The surface of bacterial ribonuclease H in question here is the edge of a β-sheet, together with the loops and helix beside it. An edge like this offers a binder backbone groups for hydrogen bonding, as well as a mixture of nonpolar and charged side chains.

Target sequence: MPSVEIYTDGGCEPNPGPGGYGVVLLHPKKRAEASGGFRLTTNNRMEIFAAIAGLEMLKQPCKVTIHSDSKYVVDAMMAGWVAAWKRKGWWRKKTERPENVDLWQRLDALCQTHQVEFRWVKGHAGVLENERCDQLAMVALRQPNLPPDEGYENKPETDSVRPDMQEGEPCGKCSTPVIKRKGKWKPGRDYYYEFHLICPNCQTTYHVESAKRLVEQPPSLF

Starting minibinder: MTAEEFIADLERQKEESKDEIERVVRGRFAVVNVIIESPGDDDEPLFVVKAKNADGKELTAEF

The two are predicted to dock like this:
């Protein structure tokens, strides 16, 4: 199993906005650089995507050390955030996906093919390969005709609504039967929920579409 | 583009050359530079690169 060092960096200017990533792959016999960009994305997405791009350049399973100056990426992979999301079927809460879940799923799949370790590097601290990745990313995001980041621009609407859930059904988190609770109108909205469902054990809240009401005039008017 | 075309094109450019960077191809990423330090000892590719040309056609090269 070959050993490869991968340096990564990504960013946007502004954030959100045009973004780029840069990678440097090091093997005792070979060195490669790559970069790319997207017309509308985020700093965090480009940091994750840089790791994906570097791993996708490997033709065969490798032992890989990924160097990143992104605490967001390193903590997600090494502090067990991704492992916890994966264990729960990629839910942060019972009705909410983790931010950037599309990219985390791709990265996790690559980490099943390769033996991957993440190491944090201090950005702009004289690590030549990290500084090269930053340069590559900045040049890439300034290119004309960048492709769309489809996972960002076409992100599905959140899963926080359970249109058909009823009182007494098991909570998706702890299986305790949910109870109905009277909803409250919020000023400045053209809708409200007459009720919501809540787990009395873990306090998870579920919005039911059949409880949603549209307002022609705010109820708090005299 | 073939792997040989990728390598030959990149090797003609200095590592600090901005011309290497301007060859960005649309898609997920573009190869900017590939350096093979021991070409005589490495008969088997380790890296694979996918890029799109200006027409949106995907090209694949191995190094």
């Amino acid at each position: 199993m070959p050993s490869v060092e991968i340096y990564t960096d990504g960013g946007c200017e502004p954030n959100p906005g045009p973004g780029g990533y840069g990678v440097v792959l090091l093997h005792p016999k070979k060195r490669a650089e790559a970069s790319g960009g997207f017309r509308l994305t985020t700093n965090n997405r480009m940091e994750i995507f840089a790791a994906i791009a570097g791993l996708e350049m490997l033709k065969q399973p490798c032992k890989v050390t990924i160097h990143s100056d992104s605490k967001y990426v390193v903590d997600a992979m090494m502090a067990g955030w991704v492992a916890a999301w994966k264990r729960k079927g990629w839910w942060r809460k019972k009705t909410e996906r983790p931010e950037n879940v599309d990219l985390w799923q791709r990265l996790d799949a690559l980490c099943q093919t390769h033996q991957v370790e993440f190491r944090w590097v201090k950005g702009h601290a004289g690590v030549l390969e990290n500084e090269r990745c930053d340069q590559l990313a900045m040049v890439a995001l300034r290119q004309p005709n960048l492709p769309p980041d489809e996972g960002y621009e076409n992100k599905p609407e959140t899963d926080s609504v359970r249109p058909d859930m009823q009182e007494g059904e098991p909570c998706g988190k702890c299986s305790t039967p949910v109870i109905k609770r009277k909803g409250k109108w919020k000023p400045g909205r053209d809708y409200y929920y007459e009720f919501h469902l809540i787990c009395p054990n873990c306090q998870t809240t579920y919005h039911v579409e059949s409880a949603k009401r549209l307002v022609e005039q705010p109820p708090s008017l005299f | 583009m073939t792997a040989e075309e990728f390598i030959a094109d990149l090797e003609r450019q200095k590592e600090e050359s901005k011309d290497e960077i301007e060859r960005v191809v649309r898609g997920r990423f573009a190869v900017v530079n590939v350096i093979i330090e021991s070409p005589g000892d490495d008969d088997e590719p380790l890296f694979v690169v996918k890029a799109k040309n200006a027409d949106g056609k995907e090209l694949t090269a191995e190094f």

On the target, the sheet includes R31 to G37, preceded by the basic pair K29 and K30. Nearby lie V4 and L25, the helical M57, and a loop running from L58 to Q60. All structures were computed, and every change in binding reflects how a structure prediction model rated that variant's interface, with nothing measured.

Each candidate carried substitutions in the binder and was compared with the baseline, the best design up to that point. The first baseline was the starting design, which the model could not place on the target with confidence.

## Candidate 1

E11→R and A30→K ranked lower than the baseline. The first reversed a charge in the binder's first helix, and the second put a long, basic side chain in a loop. Neither design had a reliable placement, so there were no contacts to explain the drop.

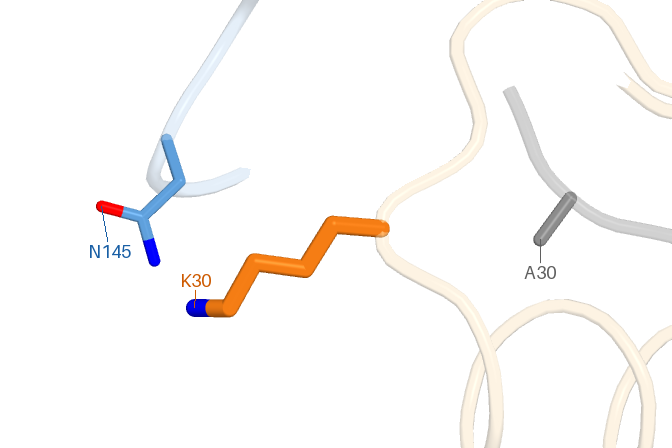
A30→K near target N145, with the old side chain in gray, the new one in orange and target residues in blue. Only one of the repeated predictions is pictured each time, with dashes for its possible hydrogen bonds; the text goes by what most predictions agree on, which may be fewer bonds.

## Candidate 2

With A30→S and F47→I, the binder was predicted to bind worse. Serine added a hydroxyl to the loop, while isoleucine replaced an aromatic ring on the third strand with a smaller, branched group. The binding mode remained uncertain, and both were dropped.

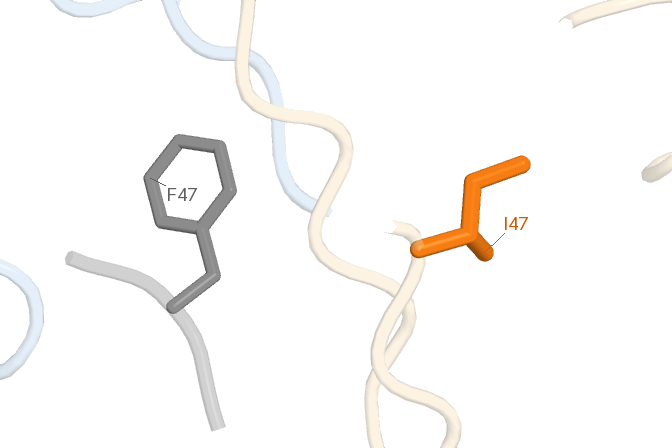
F47→I, with no target residue near enough to draw.

## Candidate 3

Combining I35→K with F47→W gave a predicted loss. The binder's second strand traded a nonpolar, sheet-favoring residue for a charged one, and its third strand gained a larger ring. Either might have disturbed the binder's own packing, but no trustworthy complex emerged to clarify this.

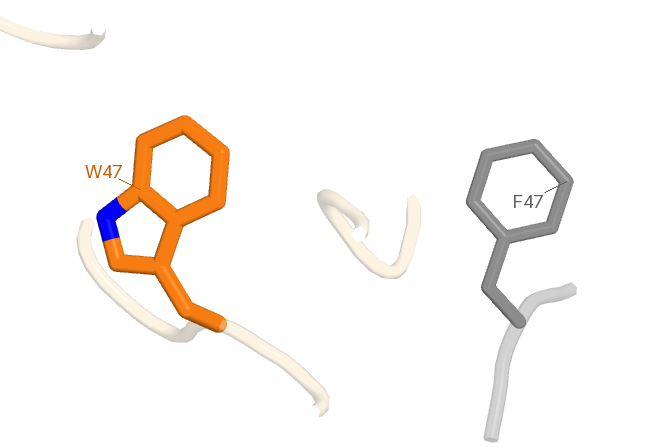
F47→W, shown without target residues because none lay close by.

## Candidate 4

I21→Y and L46→Y made the binder less likely to bind, by the model. Both swapped aliphatic side chains for bulkier phenol rings, one in a loop and one on the third strand. The added aromatic surface brought no settled position on the target.

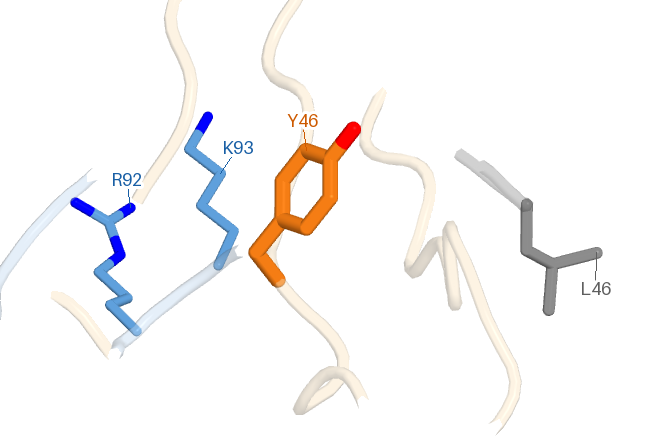
L46→Y beside target R92 and K93.

## Candidate 5

The pair I35→V and E44→D ranked below the baseline. Each shortened a side chain by one carbon, preserving a nonpolar residue on the second strand and an acid in the following loop. With docking still unresolved, the cost of these conservative substitutions went unexplained.

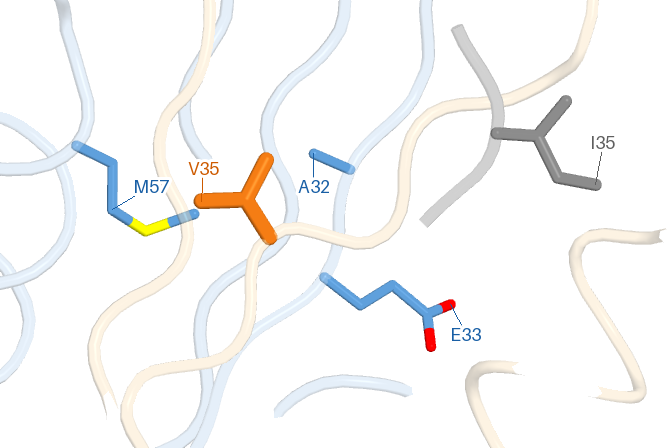
I35→V with target A32, E33 and M57.

## Candidate 6

A30→F together with N33→K was predicted to be damaging. A large hydrophobic ring entered the loop, and a positive charge replaced a neutral amide on the second strand. Neither could be assigned a dependable partner on the target.

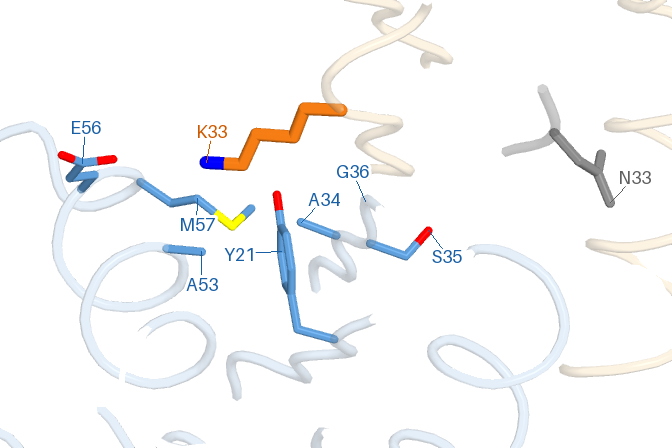
N33→K among target residues including Y21, S35, E56 and M57.

## Candidate 7

For R28→Q and F47→V, the model predicted weaker binding. These removed a positive charge from the binder's first strand and much of a hydrophobic side chain from its third. The complex stayed ill-defined, and the starting design remained the baseline.

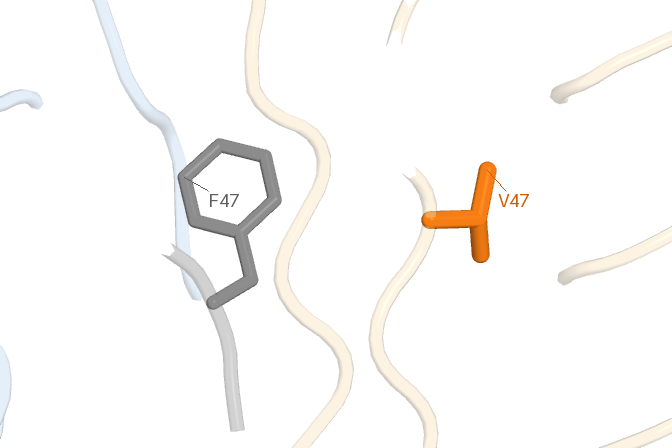
F47→V, with no target residue within drawing range.

## Candidate 8

E11→R paired with V31→G ranked lower. The helix charge reversal was accompanied this time by removal of a loop side chain, which would give the backbone more freedom. Without a credible complex, their separate effects could not be judged.

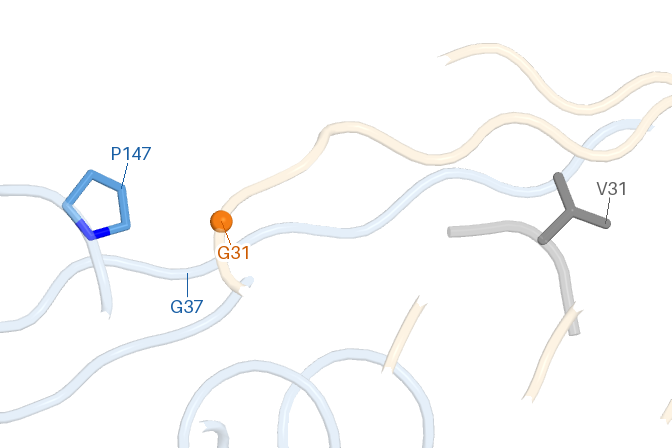
V31→G near target G37 and P147.

## Candidate 9

A30→Y and F63→D produced a predicted loss. Tyrosine enlarged the loop residue, and aspartate made the hydrophobic end of the fourth strand acidic. Again the model found no convincing placement. Lysine, serine, phenylalanine and tyrosine had each appeared at position 30 in lower-ranked designs, though always alongside another substitution.

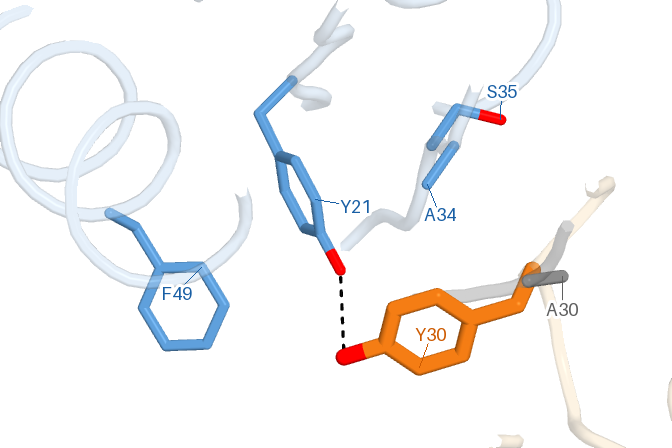
A30→Y with target Y21, A34, S35 and F49.

## Candidate 10

With P39→E and G40→A, the binder was predicted to bind far better. The model now placed it confidently, although the new residues did little touching themselves: E39, at the end of the second strand, grazed target K29, and A40 in the loop had no consistent partner.

The interface lay mostly elsewhere. Binder N33 and E37 formed backbone hydrogen bonds with target S35 and R31, pairing the second strand with the target's sheet. Binder L46 rested against target P2, H27 and K30, and binder D42 formed a salt bridge with that same K30.

A backbone effect is a plausible explanation. Proline lacks the amide hydrogen used in strand pairing and glycine is very flexible, so replacing them may have helped the strand align. Glutamate's charge would also suit the target's nearby lysines. Neither substitution was tested alone, and both entered the new baseline.

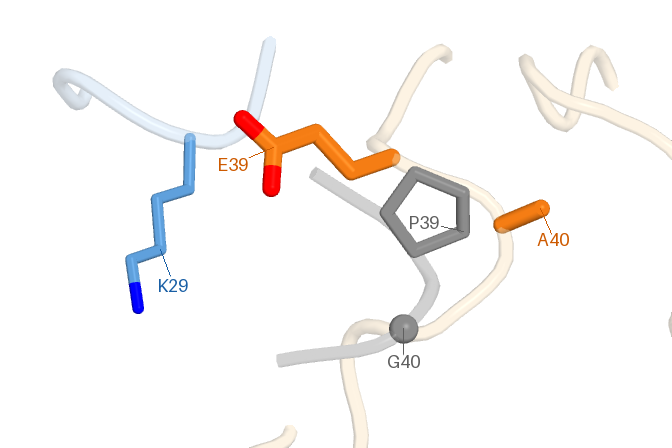
P39→E and G40→A beside target K29.

## Candidate 11

R28→Q, L46→K and E62→K ranked far below the new baseline, and the confident placement disappeared. Binder R28 had only brushed target Q143. L46, however, had nestled against target P2, H27 and K30 while its backbone bonded to target K59, and E62 on the fourth strand had also leaned on K59.

Both new lysines thus brought positive charge toward target lysines, and one displaced a well-packed leucine. Repulsion and lost packing were likely contributors, though their shares are unknown.

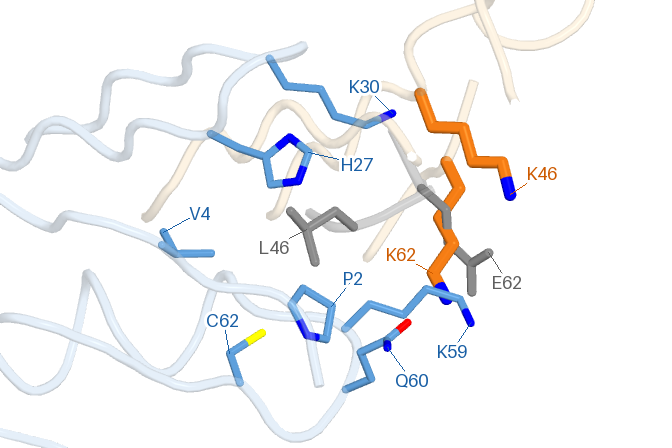
L46→K and E62→K with target residues including P2, H27, K30 and K59.

## Candidate 12

A large predicted loss followed V31→S, N33→R and E62→W. In the baseline, binder V31 had touched target L146 and P147, N33 had paired with the backbone of target S35, and E62 had lain against target K59. The variant had no dependable binding mode.

Arginine can make the same backbone bond as asparagine, but its long side chain may have been hard to accommodate. Tryptophan added bulk and removed an acid near a lysine, while serine made the loop more polar. No single cause could be separated out.

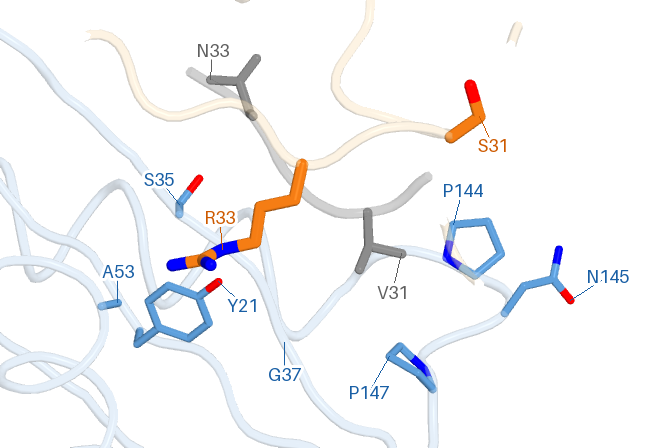
V31→S and N33→R amid target residues including Y21, S35, G37 and P147.

## Candidate 13

K50→W and F63→L left the binder much less likely to bind, by the model. K50 on the third strand had made glancing contact with target E56, and F63 had hydrogen-bonded through its backbone to target K30. The variant could no longer be docked reliably.

Those modest contacts hardly explain so large a drop. Tryptophan may have crowded the target's helix while removing a complementary charge, or the smaller leucine may have altered the binder's own packing.

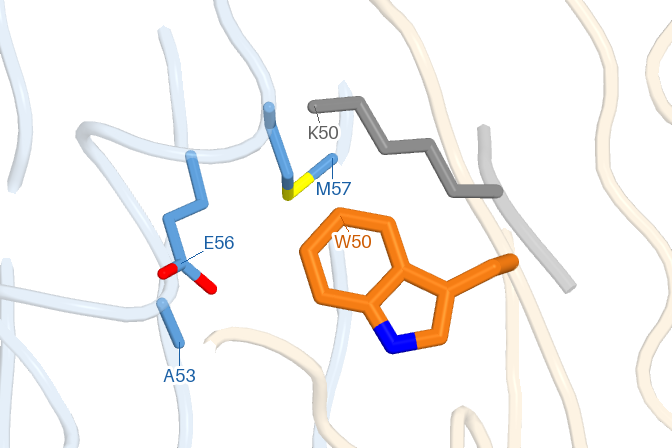
K50→W facing target A53, E56 and M57.

## Candidate 14

The combination D42→M and L46→F was predicted to be severely damaging. Binder D42 had reached from its loop to form the salt bridge with target K30, which neutral methionine could not do. Phenylalanine kept position 46 hydrophobic, but its rigid ring may have fitted poorly where leucine had met target P2, H27 and K30. Both substitutions affected the surroundings of one target lysine, and the model lost confidence in the placement.

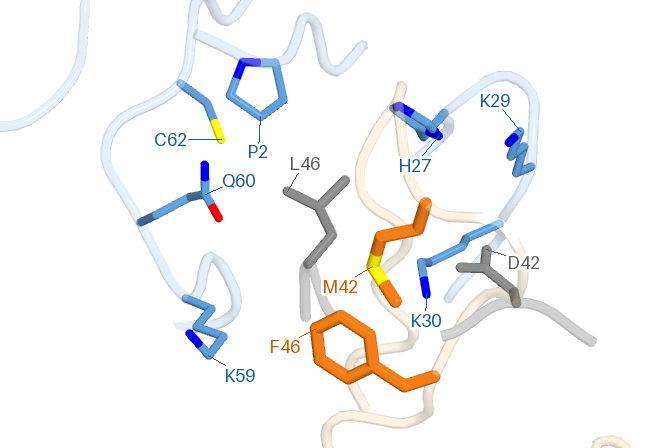
L46→F and D42→M with target residues including P2, H27, K29 and K30.

## Candidate 15

V31→G, E37→I and S38→Q ranked far higher than the baseline. Glycine gave up valine's contacts with target L146 and P147 and only skimmed target S35, G36 and G37. I37 kept the backbone hydrogen bond to target R31 and added packing against that residue. Q38 lay against target K30, as serine had.

Isoleucine favors strands and can cover the nonpolar part of an arginine side chain, which may have suited this spot better than glutamate's opposite charge. Elsewhere, binder L46 and F47 both gained contact with target V4, while binder I35 stopped packing against target E33.

This suggests that the binder reseated slightly, perhaps helped by the smaller loop residue. V31→G had also appeared in candidate 8, which ranked lower, but with a different partner substitution and background. All three substitutions were carried forward, with the credit shared.

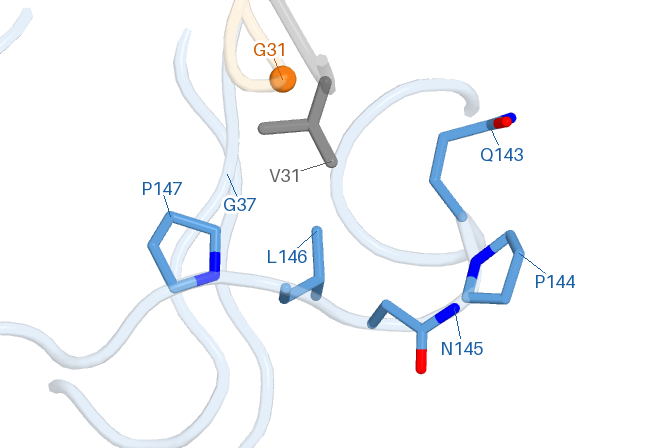
V31→G near target residues including G37, L146 and P147.

## Candidate 16

I37→R, E44→D and L46→D were predicted to bind far worse, and no reliable complex remained. Arginine placed a positive charge where isoleucine had lain against target R31. Binder E44 had bonded to target K30 through its backbone, so the effect of shortening it was unclear.

L46 had been surrounded by target P2, V4, H27, K30 and Q60. A short, charged aspartate would probably fill that space poorly and be costly to bury, even with lysines nearby.

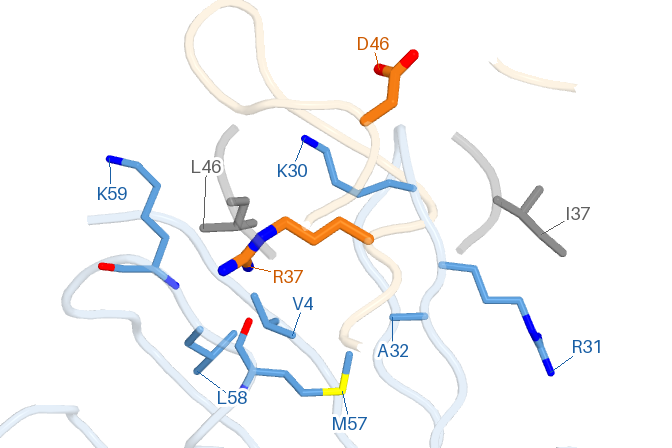
L46→D and I37→R with target residues including V4, K30, R31 and K59.

## Candidate 17

G31→I, I37→E and Q38→S brought a large predicted loss, although the binder kept a defined placement. I31 packed against target G36, G37, L146 and P147, a fuller contact than glycine had made. E37 retained the backbone bond to target R31 but lost the packing, and S38 still touched target K30. Binder L46 and F47 both lost contact with target V4.

This largely reversed candidate 15, and the V4 contacts came and went with the ranking. Extra contact at the loop evidently did not compensate, and a branched residue there may even have held the binder out of its preferred seat.

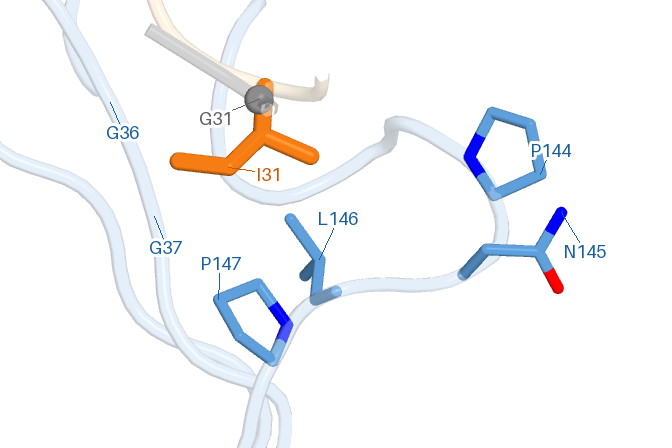
G31→I against target residues including G36, G37, L146 and P147.

## Candidate 18

With I36→Y and F63→D, the design ranked much lower and its placement became uncertain. Binder I36 had packed on target A32, in the middle of the paired strands, where tyrosine may have been too large. Aspartate could in principle have kept F63's backbone bond to target K30, so losing the ring may have mattered more. F63→D had never been tested alone, leaving either explanation open.

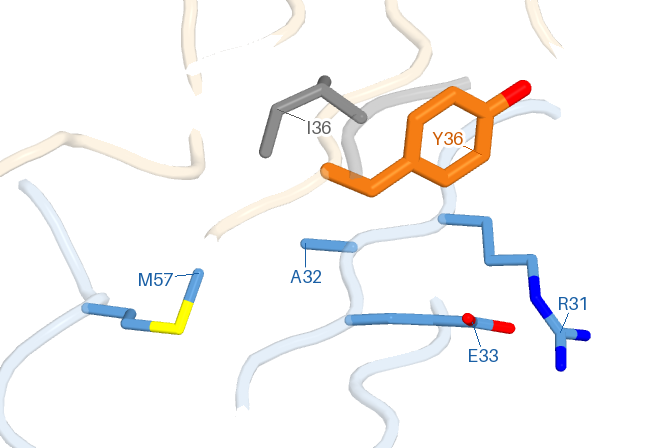
I36→Y beside target R31, A32, E33 and M57.

## The resulting design

Candidate 15 was the best overall. It carried V31→G, E37→I, S38→Q, P39→E and G40→A, and was predicted to bind far better than the starting design, with a confidently modelled interface.

Final sequence: MTAEEFIADLERQKEESKDEIERVVRGRFAGVNVIIIQEADDDEPLFVVKAKNADGKELTAEF

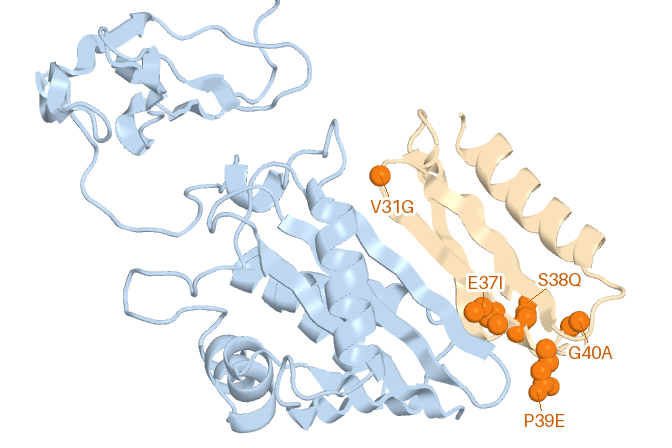
The whole final complex, with the target in pale blue, the binder in pale orange and side chains that differ from the start as orange spheres.

## What the predictions favor

The predictions favored a binder that extends the target's sheet. Binder N33, I35, I37 and E39 made backbone hydrogen bonds with target S35, E33, R31 and K29, respectively, while binder L46 and V48 bonded to the backbone of target K59 and M57. Strand-compatible residues suited this arrangement, with glutamate and alanine preferred as a pair over proline and glycine at 39 and 40.

Nonpolar side chains of the right size filled in around these bonds: isoleucine at 36 against target A32, isoleucine at 37 against target R31, and leucine at 46 beside target P2, V4 and H27. Binder F47 covered target V4, L25, A32 and L58. Around the target's lysines, the favored design kept acids, with D42 bridging to target K30, E39 against target K29 and E62 against target K59. It also had glycine at 31 and glutamine at 38.

The predictions argued against charge or a ring at binder position 46, positive charge at 37 or 62, loss of the acid at 42, added bulk at 31, 33, 36 or 50, and replacement of F63. Because every candidate combined substitutions, these preferences are inferences about groups of changes, and whether any of the designs really binds remains unknown.